# Edits to a minibinder against bacterial ribonuclease VapC

The target is the bacterial ribonuclease VapC.

Target sequence: MKLLLDTHIWIWSVADPKRLSRRVASALRSGRNELWLSPISVWEVLVLVEKGTLRPDRPAEEWVKAALEAPGTLRDAPLTREVAVQSRRIALPHEDPADRFIAATALVHGLTLVTADERLLAVRGLPTLPNR

Starting binder sequence: SFEESLIAVLERHADILEIGEDVFREDLRAIRARGGTLEDVIEAVELYEEDVREILAQMERDIRNVIEEAIEEAERRNQ

This is the structural model for those sequences.
Amino acid sequence: MKLLLDTHIWIWSVADPKRLSRRVASALRSGRNELWLSPISVWEVLVLVEKGTLRPDRPAEEWVKAALEAPGTLRDAPLTREVAVQSRRIALPHEDPADRFIAATALVHGLTLVTADERLLAVRGLPTLPNR
Amino acid sequence: SFEESLIAVLERHADILEIGEDVFREDLRAIRARGGTLEDVIEAVELYEEDVREILAQMERDIRNVIEEAIEEAERRNQ
């Protein structure tokens, strides 16, 4: 499978893997699966650190560099014009630009979104692997 | 197309079922490595059965959504 990690799944995979479901943890370990990350998730981590919501033991950019280079290859899911257009077409109940871009990235690039967010899991036509 | 969307749902859930099987095999290997009991194996089977049931329920919902989108498109063409 081609798996797009949402921002929290990525953070947990690096910093708190106990929060991953057994199915998600197994999927992330499997060499049969490609792992993808949006640039929006990198931006979100930097924002979370700036706001004090995420508190790494090192500077935010060093944490991000290490997290991108952790075991297993994370592929870059490009933020294209098509992704931007698609982000406005997704029927989400409330506005979160990051969620819209990440969901649109999955649709445009043919990826399966790994997420614990029930609002994203409820989006009709969005391929998902739930973290439950 | 409708057909392509339906095939994509089926193929994705086949992959998810394979992940569920991998979890079950990992559980059985761990039980064997620690000298586990028949009761441990029965519990692992029950967890696997529940996991498969959840995956199939999700597949059914995704198939229904693909069909509903096709019906809605056909209704728009009649307006």

All structures and outcomes described here are computed predictions, and none has been measured.

## Round 1: leucine 47 to methionine

This edit leaves the binder's predicted hold on the target about as it was. In the binder's second helix, Leu47 only grazes target Arg22, whereas Met47 rests against it. The added contact brings no clear benefit, and the starting design remains the running best.

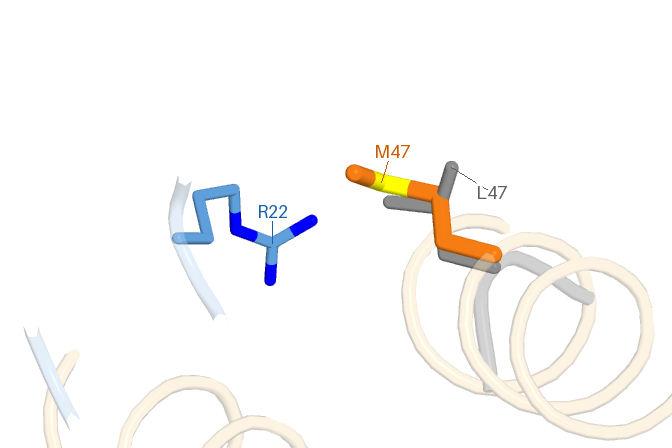
Leucine 47 to methionine beside target Arg22, with the old side chain gray, the new one orange and target residues blue. These views use one predicted model apiece and draw its polar contacts as dashes; the text goes by what most predictions agree on, which may be fewer bonds.

## Round 2: arginine 12 to tyrosine, glutamate 18 to tryptophan, aspartate 27 to tryptophan

Carrying these first-helix edits, the binder is greatly impaired in predicted binding relative to the running best. Previously, Arg12 lies against target Pro127, while Glu18 and Asp27 form salt bridges with target Arg32 and Arg22, respectively. The variant cannot be placed reliably, perhaps because bulky aromatics replace these charge pairs.

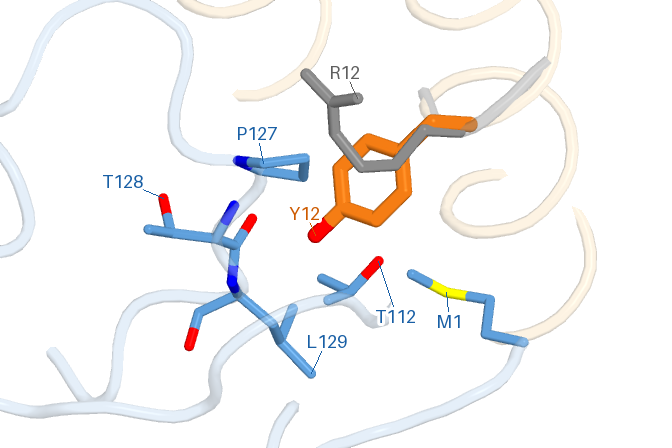
Arginine 12 to tyrosine, overlaid on the earlier design's pose, near target Met1, Thr112 and Pro127.

## Round 3: aspartate 27 to asparagine

Here it is aspartate 27 alone that changes, and predicted binding worsens sharply. Asp27 pairs with target Arg22; with asparagine, similar in size but neutral, no dependable binding arrangement emerges. This suggests that the negative charge itself matters.

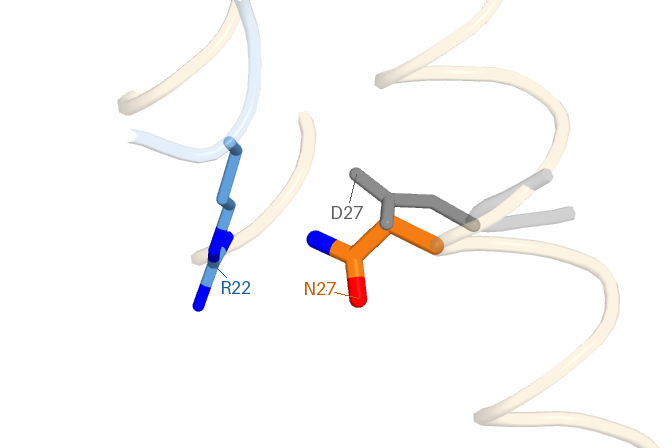
Aspartate 27 to asparagine beside target Arg22.

## Round 4: isoleucine 16 to methionine, glutamate 18 to tyrosine, isoleucine 19 to glutamate

This first-helix variant is predicted to bind less tightly than the running best. Met16 keeps target Leu129 but loses Met1, and Tyr18 gives up the bridge to target Arg32. Glu19 retains contact with target Arg23 and Ala27, bridges to Arg32, and hydrogen-bonds to Ser26, Asn33 and the Ala27 backbone. These gains apparently fail to offset the losses, which include binder Glu54's bridge to target Arg23.

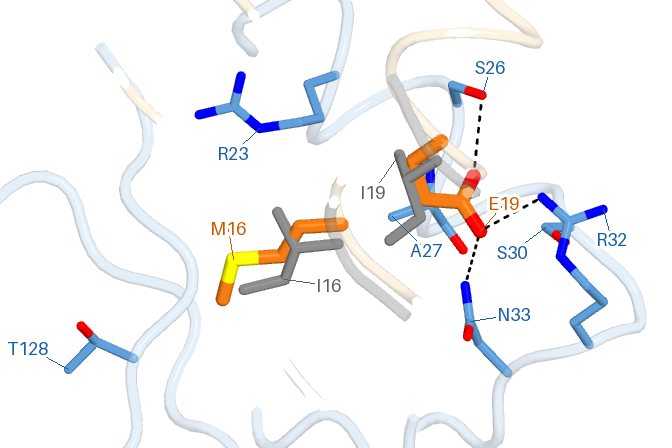
Isoleucine 19 to glutamate and isoleucine 16 to methionine, with target Arg23, Ser26, Ala27, Arg32 and Asn33.

## Round 5: valine 23 to threonine

This first-helix edit leaves the modelled hold looser than that of the running best. Both side chains lie against target Arg22, so contacts alone do not explain the decline. Threonine's hydroxyl may be costlier to shield from water than the methyl it replaces.

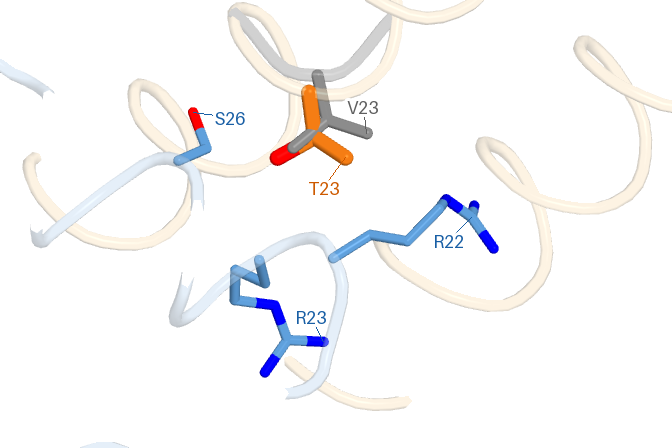
Valine 23 to threonine near target Arg22, Arg23 and Ser26.

## Round 6: glutamate 18 to glutamine, isoleucine 55 to valine, glutamate 69 to leucine

With these edits, the binder is essentially unchanged in predicted binding, and the running best stands. Gln18 loses the bridge to target Arg32. In the second helix, Leu69 touches target Arg124 without the former charge pair. Target Arg23 loses its bridge to binder Glu54 and most contact with position 55, but gains binder Ile16. Opposing effects may cancel.

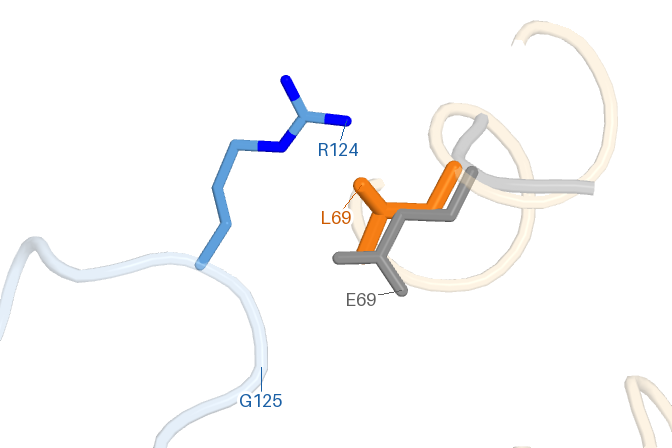
Glutamate 69 to leucine near target Arg124 and Gly125.

## Round 7: glutamate 26 to methionine, glutamate 54 to alanine, asparagine 65 to valine

The computed consequence of these edits is much weaker binding. In the running best, first-helix Glu26 hydrogen-bonds to target Ser26 and bridges to Arg29; on the second helix, Glu54 pairs with target Arg23 and Asn65 skims target Arg124. The variant has no trustworthy placement, plausibly because both acids are gone.

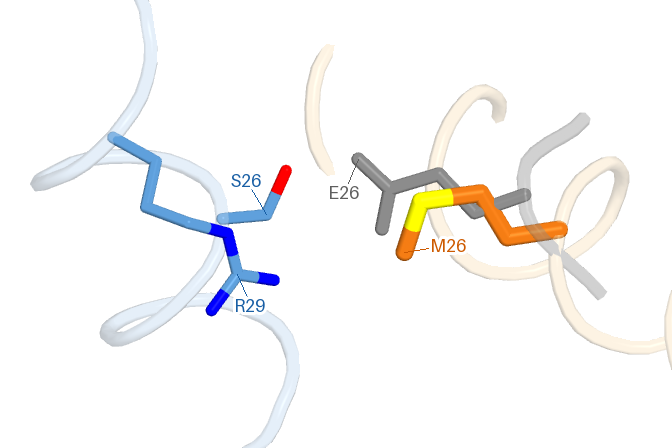
Glutamate 26 to methionine near target Ser26 and Arg29.

## Round 8: arginine 12 to methionine, isoleucine 55 to glutamate, glutamine 58 to leucine

This variant is expected to bind less tightly than the running best. Met12 preserves contact with target Pro127, and second-helix position 58, previously unengaged, just reaches target Pro130 and Arg132. Glu55 replaces packing against target Arg23 with a salt bridge, while binder Asp51 and Glu54 lose theirs. The acids may be competing for the same arginine.

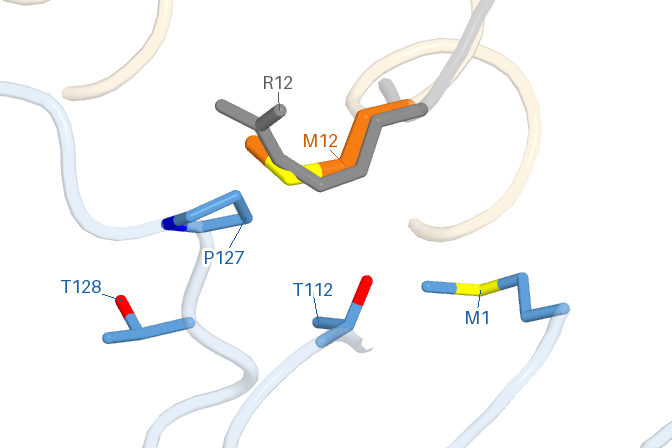
Arginine 12 to methionine near target Met1, Thr112, Pro127 and Thr128.

## Round 9: glutamate 18 to glutamine, phenylalanine 24 to leucine, asparagine 65 to aspartate

These edits leave the predicted hold tighter, and the variant becomes the running best. Gln18 stays against target Arg32 without a salt bridge, and first-helix position 24 has no lasting target contact before or after. Asp65 settles against target Arg124, which asparagine only brushes. Its negative charge may help, although no edit is isolated.

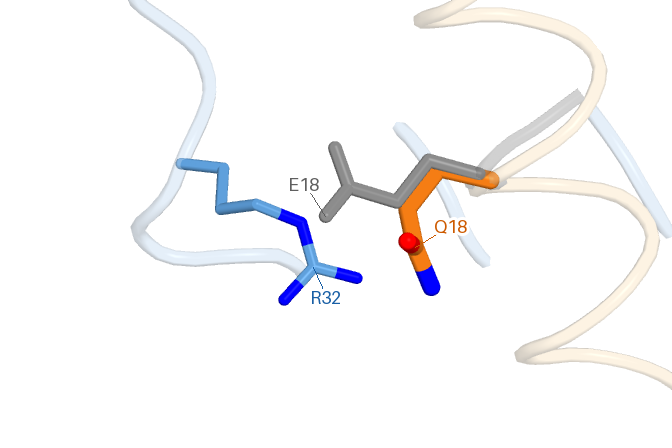
Glutamate 18 to glutamine beside target Arg32.

## Round 10: glutamate 69 to leucine

Carrying this edit, the binder is improved in predicted binding and becomes the running best. Leu69 trades a salt bridge with target Arg124 for packing against it. With binder Asp65 now nearby, nonpolar contact may serve better than another acid. The same edit brings no net gain in round 6, where Asp65 is absent and Ile55 is also shortened.

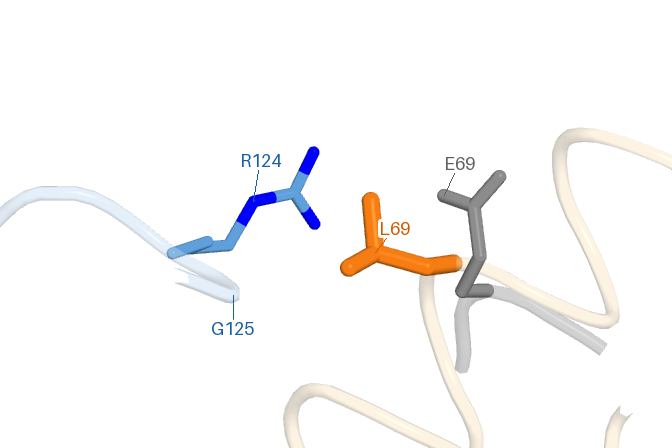
Glutamate 69 to leucine with target Arg124 and Gly125.

## Round 11: arginine 12 to glutamine, valine 23 to isoleucine, glutamate 26 to alanine

The consequence of these edits is a large drop in modelled binding. Gln12 keeps target Pro127 and hydrogen-bonds to the Thr128 backbone, but loses Met1 and Thr112. Ile23 extends its contact from target Arg22 to Arg23 and Ser26. Ala26 forfeits the polar bonds to target Ser26 and Arg29, a likely contributor to the decline.

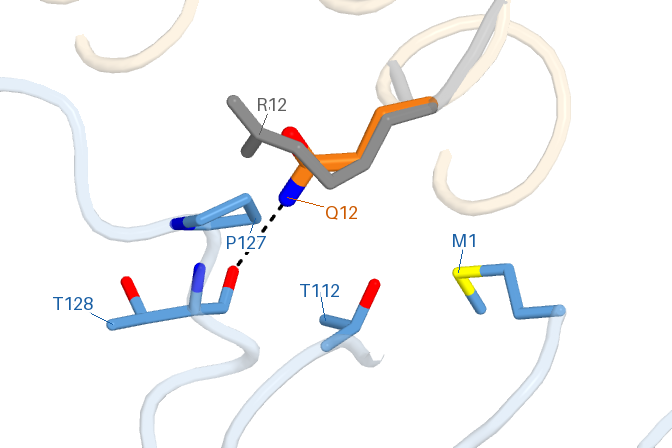
Arginine 12 to glutamine near target Met1, Thr112, Pro127 and Thr128.

## Round 12: leucine 10 to glutamate

This variant is predicted to bind less tightly than the running best. Neither residue at this first-helix position steadily touches the target, so contacts offer no explanation. Replacing leucine with a charged residue might disturb the binder's own fold.

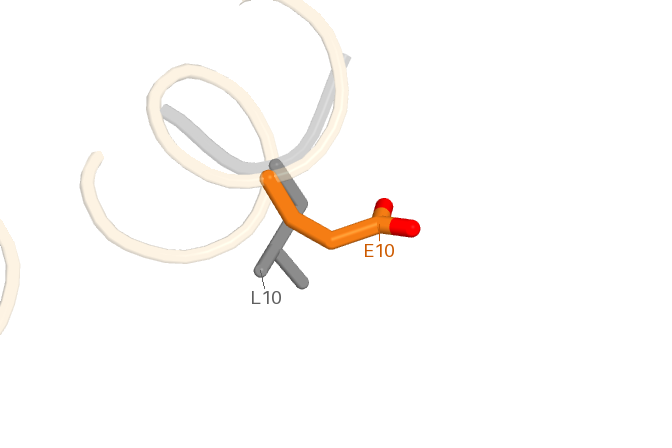
Leucine 10 to glutamate, with no target residue close enough to draw.

## Round 13: isoleucine 16 to methionine, leucine 17 to tyrosine, glutamate 39 to alanine

These edits leave the computed hold tighter, and all enter the running best. Met16 keeps target Met1 but releases Leu129. Positions 17 (first helix) and 39 (second helix) remain without steady target contacts. Binder Ile19, Val23 and Leu47 gain packing against target Leu129, Arg23 and Arg22, respectively, suggesting a closer overall fit that cannot be assigned to one edit.

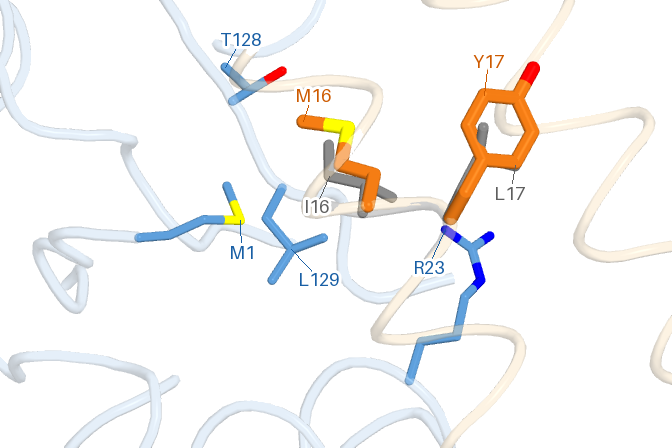
Isoleucine 16 to methionine and leucine 17 to tyrosine, with target Met1, Arg23, Thr128 and Leu129.

## Round 14: aspartate 15 to glutamate, glutamate 26 to proline, glutamate 54 to aspartate

With these edits, the binder is severely impaired in predicted binding. First-helix Glu15 keeps contact with target Met1 and adds a hydrogen bond to its backbone. However, Pro26 loses target Ser26 and Arg29, and the shorter Asp54 no longer bridges to target Arg23. The packing gained in round 13 also disappears, possibly because proline distorts the helix.

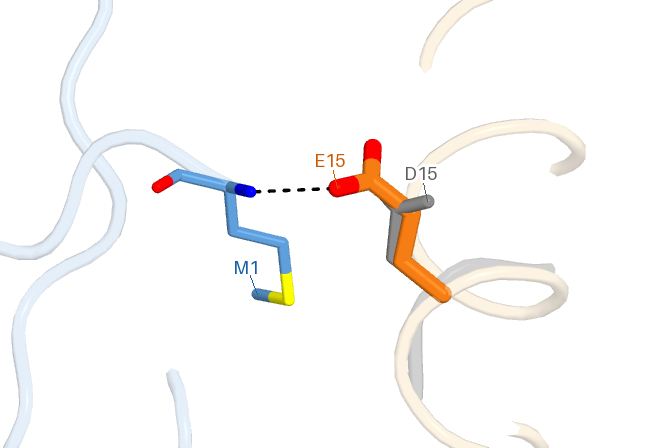
Aspartate 15 to glutamate beside target Met1.

## Round 15: valine 23 to asparagine, isoleucine 55 to lysine, aspartate 65 to glycine

The predicted consequence of these edits is far weaker binding. In the running best, Val23 contacts target Arg22 and Arg23, Ile55 contacts target Arg23, and Asp65 contacts target Arg124. The variant's placement is uncertain. Asparagine may spoil nonpolar packing, lysine may repel arginine, and glycine may destabilize the helix.

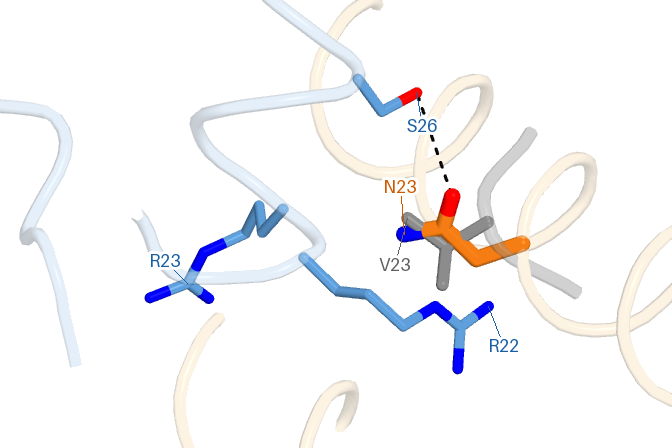
Valine 23 to asparagine near target Arg22, Arg23 and Ser26.

## Round 16: arginine 12 to proline, glutamate 26 to aspartate, aspartate 51 to lysine

This variant is expected to bind far less tightly than the running best. Beforehand, Arg12 rests on target Thr112 and Pro127, Glu26 engages target Ser26 and Arg29, and second-helix Asp51 bridges to target Arg23. No reliable complex emerges afterward. A helix-breaking proline, a shortened acid and a reversed charge could each contribute.

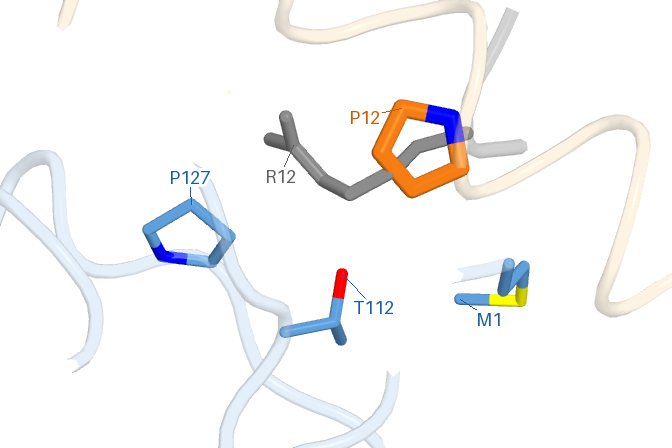
Arginine 12 to proline, overlaid on the earlier design's pose, near target Met1, Thr112 and Pro127.

## Round 17: glutamate 11 to glutamine, methionine 16 to glutamine, leucine 47 to arginine

These edits leave the modelled hold much looser than that of the running best. First-helix position 11 stays unengaged. Gln16 keeps target Met1, adding Leu129 and a hydrogen bond to the Thr128 backbone. Arg47, like leucine, lies against target Arg22 but brings a positive charge close to it, so repulsion is a plausible cause.

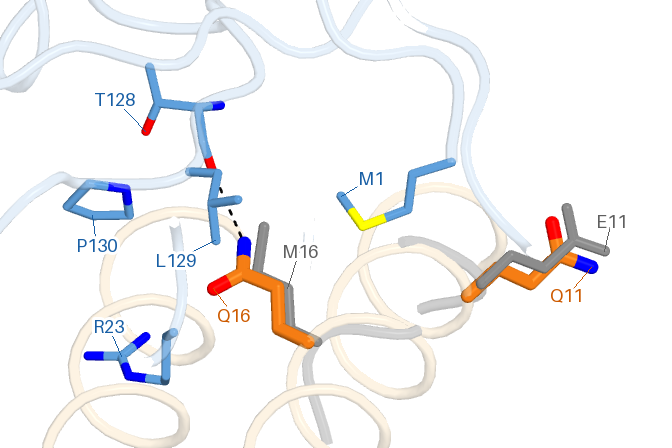
Methionine 16 to glutamine and glutamate 11 to glutamine, with target Met1, Thr128 and Leu129.

## The final design

The best design overall comes from round 13 and is predicted to bind far better than the start. It carries Gln18, Leu24 and Asp65 from round 9, Leu69 from round 10, and Met16, Tyr17 and Ala39 from round 13.

Final binder sequence: SFEESLIAVLERHADMYQIGEDVLREDLRAIRARGGTLADVIEAVELYEEDVREILAQMERDIRDVIELAIEEAERRNQ

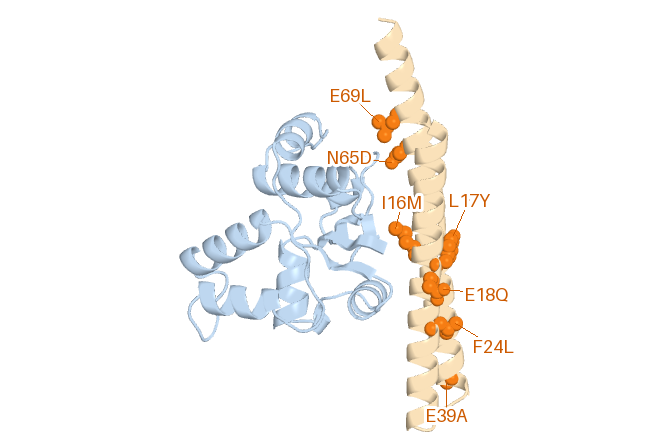
The final complex, with the target pale blue, the binder pale orange and side chains that differ from the start as orange spheres.

## What this target wants from a binder

The predictions favor acids facing the target's arginines: binder Asp27 at Arg22, Glu26 at Arg29, Asp22 at Arg32, Asp51 and Glu54 at Arg23, and Asp65, Glu68 and Glu72 at Arg124. The evidence is most direct for Asp27. Every variant lacking Glu26 also fares much worse, though each carries other edits.

They also favor nonpolar packing among these charges, most clearly binder Val23 against target Arg22 and binder Leu69 against target Arg124. Binder Met16, Ile19, Leu47 and Ile55 add similar contacts, while Arg12 covers target Thr112 and Pro127. Binder Leu10 appears worth keeping despite lacking a steady target contact.

The predictions argue against neutralizing binder Asp27 or making position 23 polar. Less directly, from combined edits, they disfavor positive charges at binder positions 47, 51 and 55, proline within the first helix, and further acids crowding target Arg23.